User: The target is a DUF134 domain-containing protein: MAEPPEITVFKPVGVSMRHLRGVVIGLDGLEALRLVDAQGLSQEEAAQRMGVSRPTLCRILALARTQVAKALSQGFAIRIETDLPKVSHESSQIPT

The starting design is a 77-residue minibinder: SLLKVVRRALQLARNYDDETARRFIKQAEKFLKKAEEARGDEEKYRDYLARAASVALIFAVDMVREERRRRRERDDD

Where do they meet?

Model: The binder's third helix lies across a hydrophobic patch formed by the target's Phe10, Leu30, Leu33 and Ile78, bordered by its charged Glu6, Arg34, Asp37 and Arg65. The binder's first helix reaches target Ala69 and Leu72, and its second reaches target Asp37 and Ala38. Structures and binding outcomes here are computational estimates, not measurements.

User: My colleague thinks mutating the binder's arginine 51 to alanine weakens binding. Is that true?

Model: Yes, predicted binding is far weaker. In the third helix, Arg51 rests against target Asp37 and Arg65, and with alanine no reliable complex emerges. The long side chain's packing probably outweighs its repulsion from target Arg65. The start remains the running best.

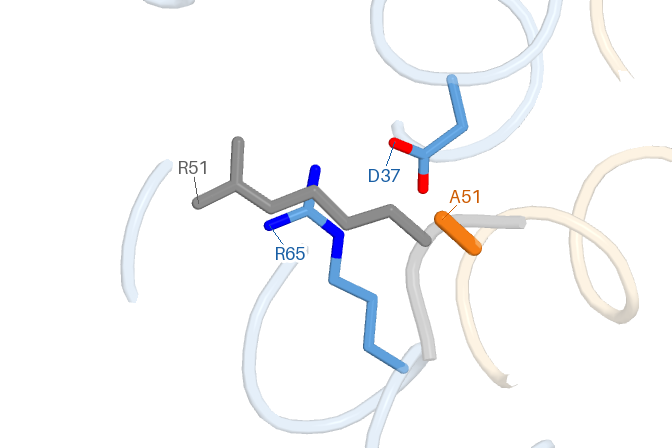
Arginine 51 to alanine beside target Asp37 and Arg65, with the old side chain gray, the new one orange and target residues blue. Dashes in these pictures mark polar contacts in a single prediction; the discussion ignores those that don't recur across predictions.

User: Should I worry about combining alanine 53 to aspartate, isoleucine 58 to lysine and arginine 68 to glutamate?

Model: Yes, binding is predicted to worsen sharply, leaving no dependable pose. Ala53 grazes target Val68 and Leu72, Ile58 nestles among target Leu30, Leu33, Arg34 and Ala38, and Arg68 forms a salt bridge with target Glu6. Either putting charges on hydrophobic surfaces or reversing that bridge's charge could hurt.

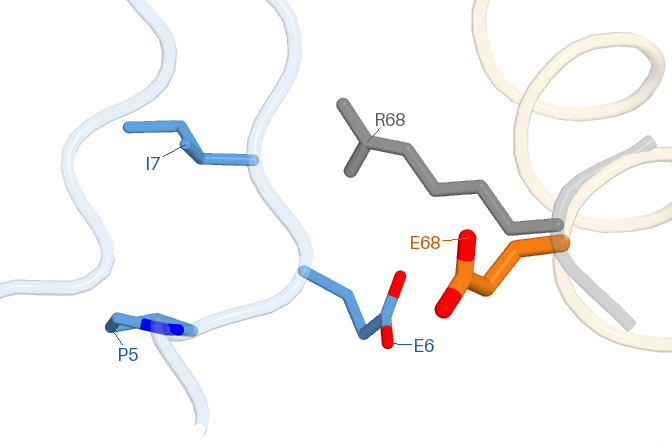
Arginine 68 to glutamate, laid onto the earlier pose, near target Pro5, Glu6 and Ile7.

User: We are deciding what to keep. Should arginine 51 to lysine with leucine 57 to asparagine bind worse?

Model: Yes, it should bind far worse, and its placement is uncertain. Lysine retains the charge at 51, while asparagine puts a polar amide where Leu57 meets target Phe10 and Ile78. Lost hydrophobic packing is plausible, but this step cannot separate the mutations.

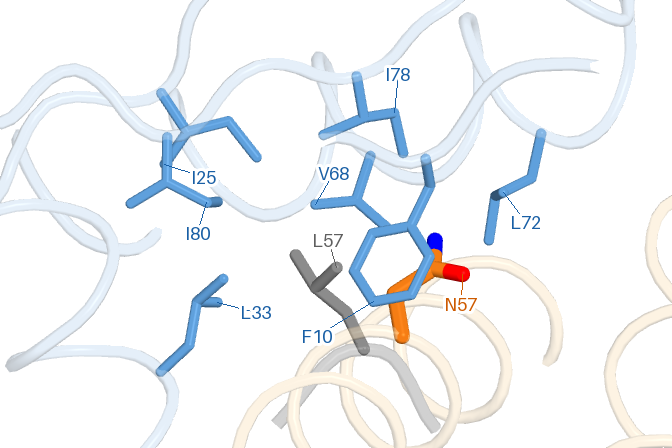
Leucine 57 to asparagine, laid onto the earlier pose, near target Phe10, Leu33 and Ile78.

User: My supervisor asks about phenylalanine 31 to histidine, serine 54 to alanine and valine 55 to threonine. Is that a better binder?

Model: Yes, it is predicted to be better. Phe31, in the second helix, and Val55 simply lean on target Asp37, whereas His31 and Thr55 both hydrogen-bond to its backbone. Thr55 also touches target Ala38, and Ala54 adds target Asp37 to serine's contact with target Leu33. Satisfying that backbone may help, though the credit is shared. All three mutations enter the running best.

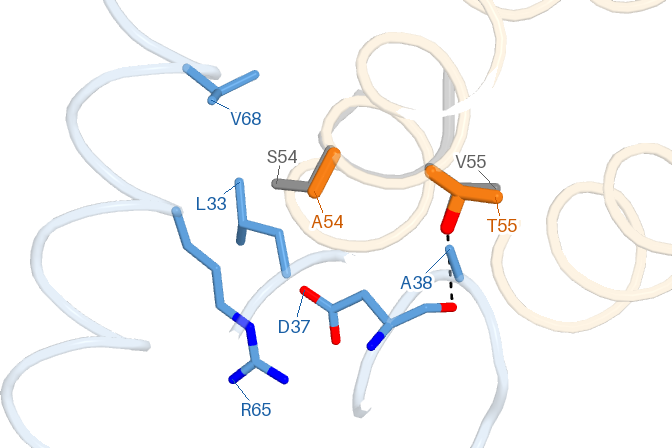
Serine 54 to alanine and valine 55 to threonine beside target Leu33, Asp37 and Ala38.

User: My colleague expects poorer binding from isoleucine 58 to glutamine with valine 64 to tryptophan. Do you agree?

Model: Yes, modelled binding is much poorer, with no settled arrangement. Glutamine brings polarity to Ile58's seat by target Leu30 and Leu33, and tryptophan adds bulk where Val64 only brushes target Phe10. Either might spoil the fit.

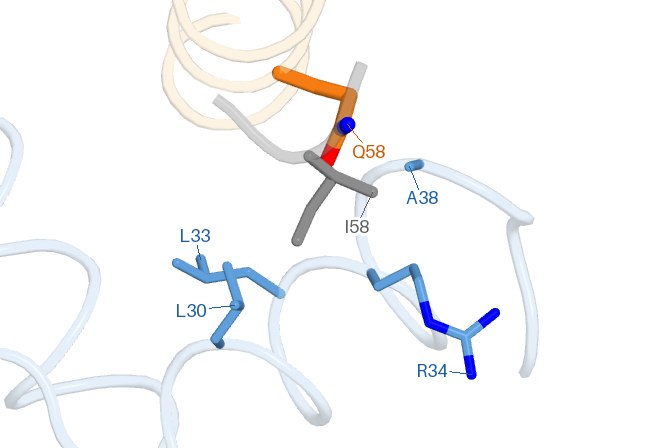
Isoleucine 58 to glutamine among target Leu30, Leu33, Arg34 and Ala38.

User: Could isoleucine 58 to leucine with arginine 68 to tyrosine wreck binding?

Model: Yes, a large loss is predicted, without a credible complex. Leucine stays hydrophobic but branches differently, which may fit target Leu30 and Leu33 badly. Alternatively, the cost may lie in replacing Arg68, which now rests against target Glu6.

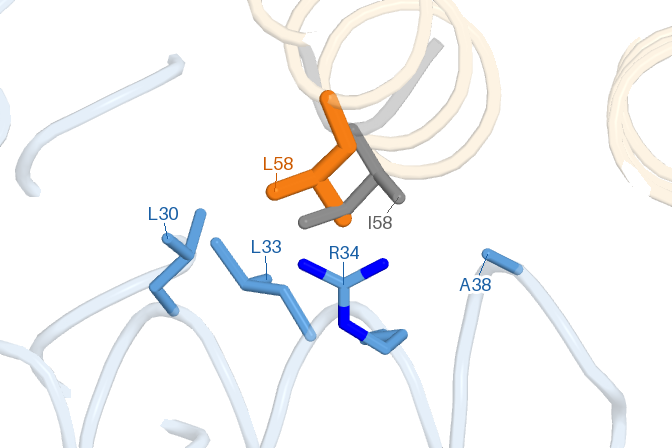
Isoleucine 58 to leucine among target Leu30, Leu33, Arg34 and Ala38.

User: Should arginine 51 to asparagine with arginine 68 to histidine bind worse than the running best?

Model: Yes, far worse in the prediction, which finds no clear pose. The shorter side chains probably cannot reproduce the reach of Arg51 to target Asp37 and Arg65, or of Arg68 to target Glu6.

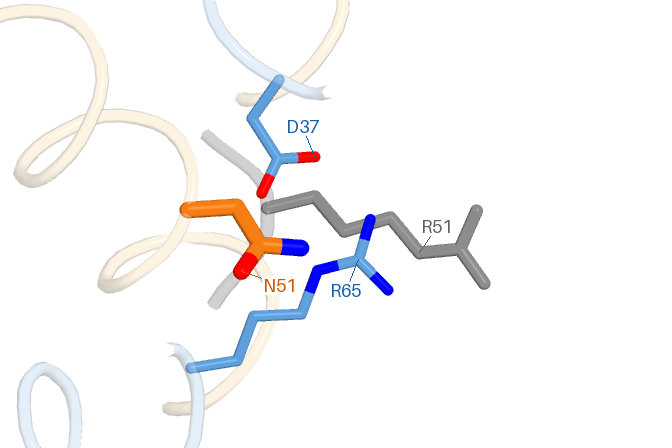
Arginine 51 to asparagine beside target Asp37 and Arg65.

User: Does glutamine 27 to methionine make a better binder?

Model: No, the two are predicted to be on par. This second-helix position keeps touching target Ala38 but loses its hydrogen bond to the target's Asp37 backbone, suggesting that bond is dispensable here. Gln27 stays.

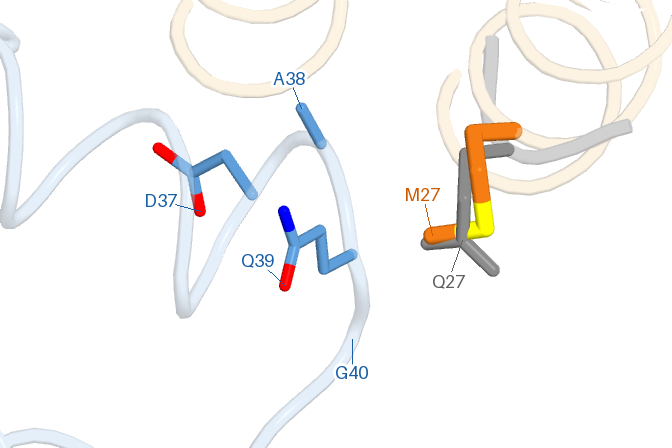
Glutamine 27 to methionine near target Asp37, Ala38, Gln39 and Gly40.

User: Is alanine 50 to valine a weaker binder, as my colleague suspects?

Model: No, it is predicted to bind more strongly. Ala50, in the third helix, hardly reaches target Arg65 and Ala69, while valine sits against both, apparently filling spare room. Val50 joins the running best.

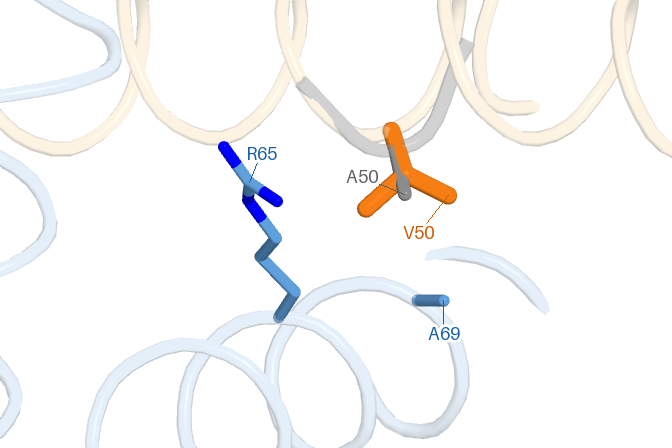
Alanine 50 to valine beside target Arg65 and Ala69.

User: I'm worried about alanine 53 to leucine with leucine 57 to serine. Should I be?

Model: Yes, computed binding falls steeply, and the pose is unresolved. Serine is probably too small and polar to replace Leu57 against target Val9, Phe10 and Ile78, while leucine at 53 may crowd target Val68 and Leu72.

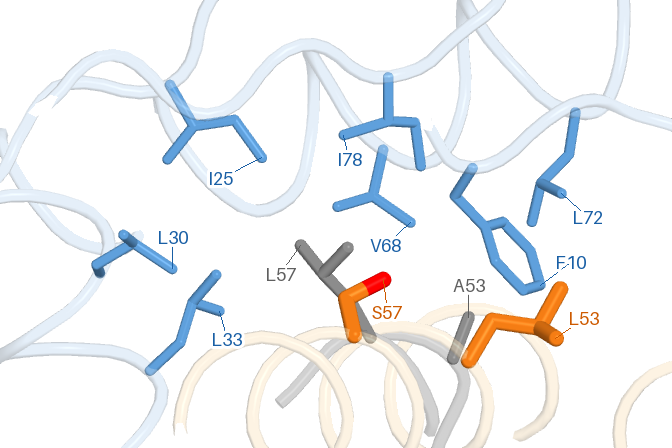
Leucine 57 to serine and alanine 53 to leucine near target Phe10, Val68, Leu72 and Ile78.

User: Would we lose binding with leucine 57 to histidine, alanine 60 to leucine and aspartate 62 to lysine?

Model: Yes, it should be far weaker, with no trustworthy pose. Leu57 and Ala60 both cover target Val9 and Phe10, where polarity or bulk may fit poorly. Lysine also replaces Asp62's salt bridge to target Arg34 with possible repulsion.

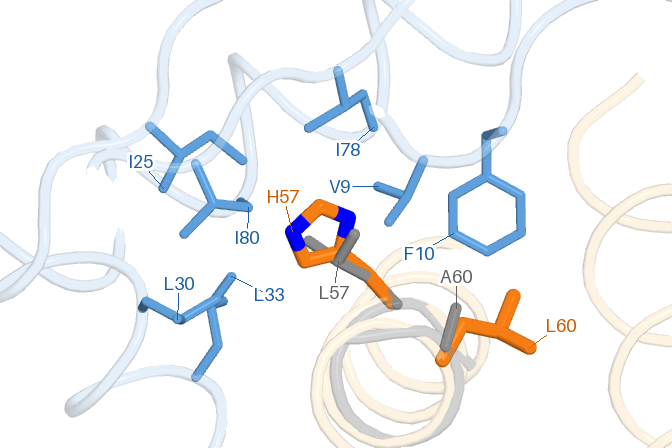
Leucine 57 to histidine and alanine 60 to leucine, laid onto the earlier pose, near target Val9, Phe10 and Ile78.

User: Is leucine 57 to glutamate with aspartate 62 to asparagine an improvement?

Model: No, it is a much poorer binder in the model and cannot be placed reliably. Glutamate brings charge to Leu57's hydrophobic patch, and asparagine removes the charge that pairs with target Arg34. Both could contribute.

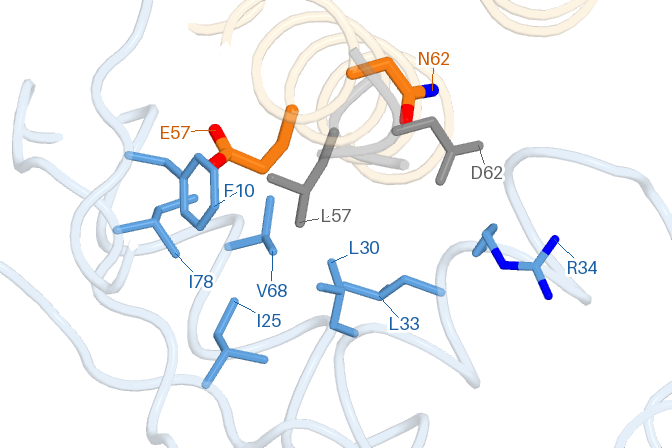
Leucine 57 to glutamate and aspartate 62 to asparagine near target Phe10, Arg34 and Ile78.

User: My colleague thinks alanine 9 to glutamine with tyrosine 16 to leucine binds more poorly. Does it?

Model: No, predicted binding is far stronger. Ala9, in the first helix, has no lasting contact, but Gln9 lies against target Phe10. Elsewhere, binder Leu2 gains target Ser73 and binder Val61 gains target Ile7. Loop position 16 makes no steady contact either way, so contacts cannot explain any part it plays. Both mutations carry forward.

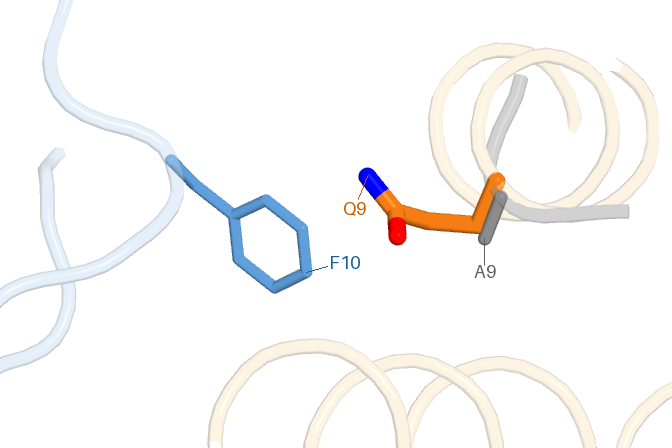
Alanine 9 to glutamine beside target Phe10.

User: Might alanine 54 to methionine, isoleucine 58 to tyrosine and arginine 68 to leucine damage binding?

Model: Yes, severe weakening is predicted, with no convincing complex. Ala54 and Ile58 both sit against target Leu33, where larger groups may clash. Leucine's side chain also cannot make the hydrogen bonds Arg68 now offers the backbone of target Pro5 and Glu6.

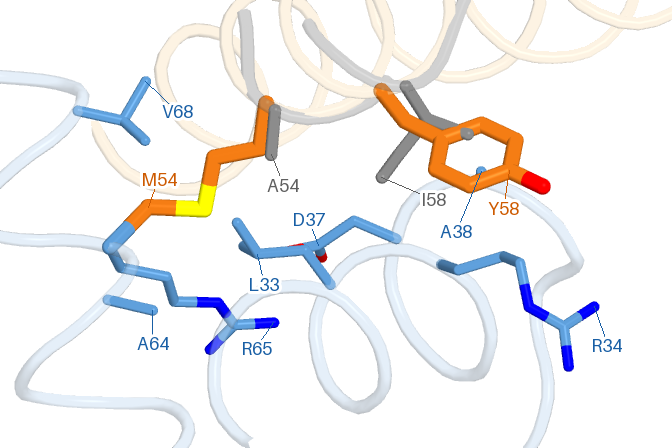
Alanine 54 to methionine and isoleucine 58 to tyrosine near target Leu33, Arg34, Asp37 and Ala38.

User: Should alanine 54 to threonine with isoleucine 58 to tyrosine bind worse?

Model: Yes, it is expected to bind far worse, and its position is unclear. Both mutations enlarge side chains already touching the target helix around Leu33, possibly pushing the helices apart.

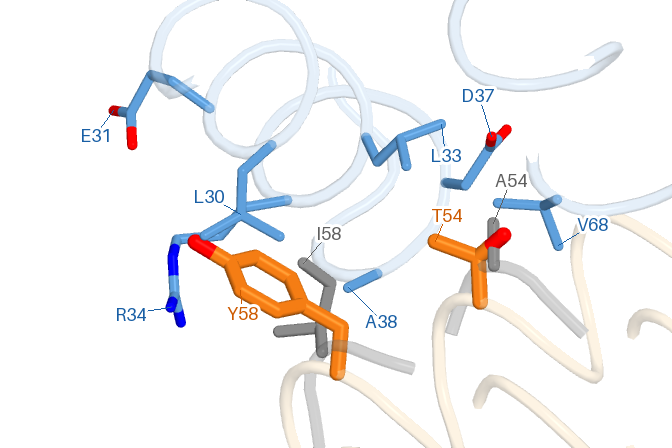
Isoleucine 58 to tyrosine and alanine 54 to threonine, laid onto the earlier pose, near target Leu30, Leu33, Arg34 and Asp37.

User: Does alanine 54 to tryptophan alone beat the running best?

Model: No, it is predicted to be far poorer, lacking a well-defined pose. Alanine's methyl tucks against target Leu33 and Asp37, and this step suggests there is no room for a large ring.

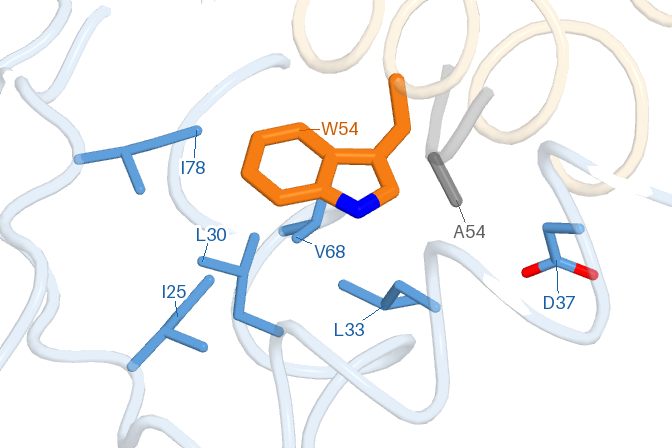
Alanine 54 to tryptophan near target Leu30, Leu33, Asp37 and Val68.

User: My colleague expects a loss from histidine 31 to asparagine, alanine 53 to glycine and threonine 55 to alanine. Is that so?

Model: Yes, the predicted loss is large. Binder positions 27, 31 and 55 all lose their hydrogen bonds to the target's Asp37 backbone, though Ala55 still touches target Ala38. Binder Leu2 loses target Ala69 and Ser73, while Val50 regains the former. Gly53 still skims target Val68 and Leu72 but may loosen its helix.

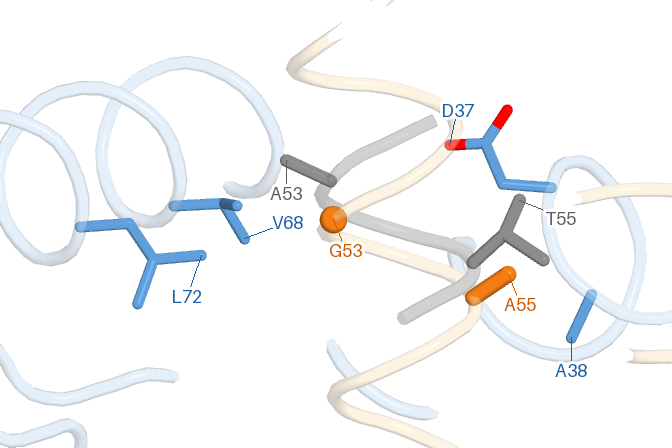
Threonine 55 to alanine and alanine 53 to glycine near target Asp37, Ala38, Val68 and Leu72.

User: Need I worry about alanine 53 to serine?

Model: Yes, binding is predicted to worsen greatly. Like alanine, serine only grazes target Val68 and Leu72. Binder Val50 regains target Ala69, but binder Leu2, Val5 and Ala60 lose target Ala69, Phe10 and Val9, respectively. The local contacts don't explain the drop; perhaps a hydroxyl suits this nonpolar space poorly.

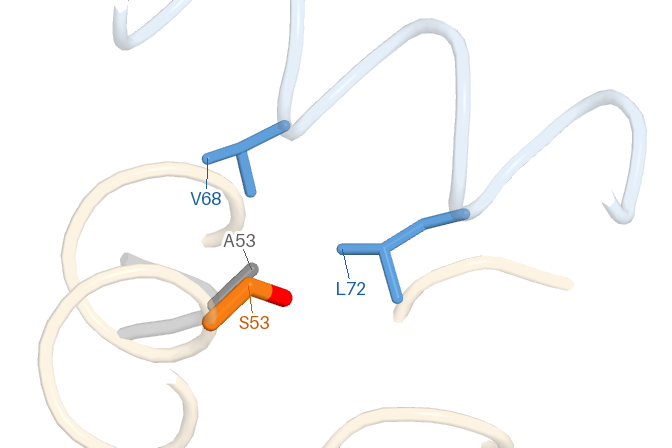
Alanine 53 to serine beside target Val68 and Leu72.

User: Which design is best overall?

Model: The one carrying Gln9, Leu16, His31, Val50, Ala54 and Thr55 has a confidently modelled interface and is predicted to bind far better than the start.

Its sequence is: SLLKVVRRQLQLARNLDDETARRFIKQAEKHLKKAEEARGDEEKYRDYLVRAAATALIFAVDMVREERRRRRERDDD

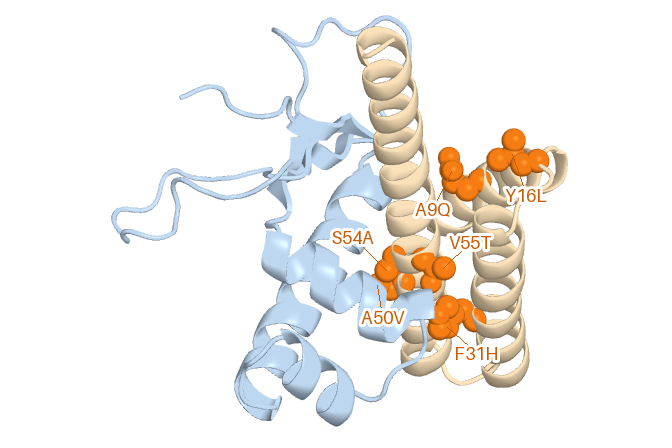
The final complex, with the target pale blue, the binder pale orange and side chains that differ from the start as orange spheres.

User: What does this target want from a binder?

Model: The predictions favor a hydrophobic third-helix face, with Leu57, Ile58 and Val61 covering the patch around target Phe10, Leu30 and Leu33. They favor alanine at 53 and 54, valine at 50 and a long arginine at 51. At the rim, the preferred design has His31 and Thr55 bonding to the target's Asp37 backbone, Asp62 pairing with target Arg34, Arg68 reaching the backbone of target Pro5 and Glu6, and Gln9 against target Phe10. Position 27 accepts glutamine or methionine.

Single mutations argue against alanine at 51, serine at 53 and tryptophan at 54. Polar replacements at 57, substitutions at 58 and removal of Asp62 or Arg68 also look best avoided, though those predictions come only from combined mutations.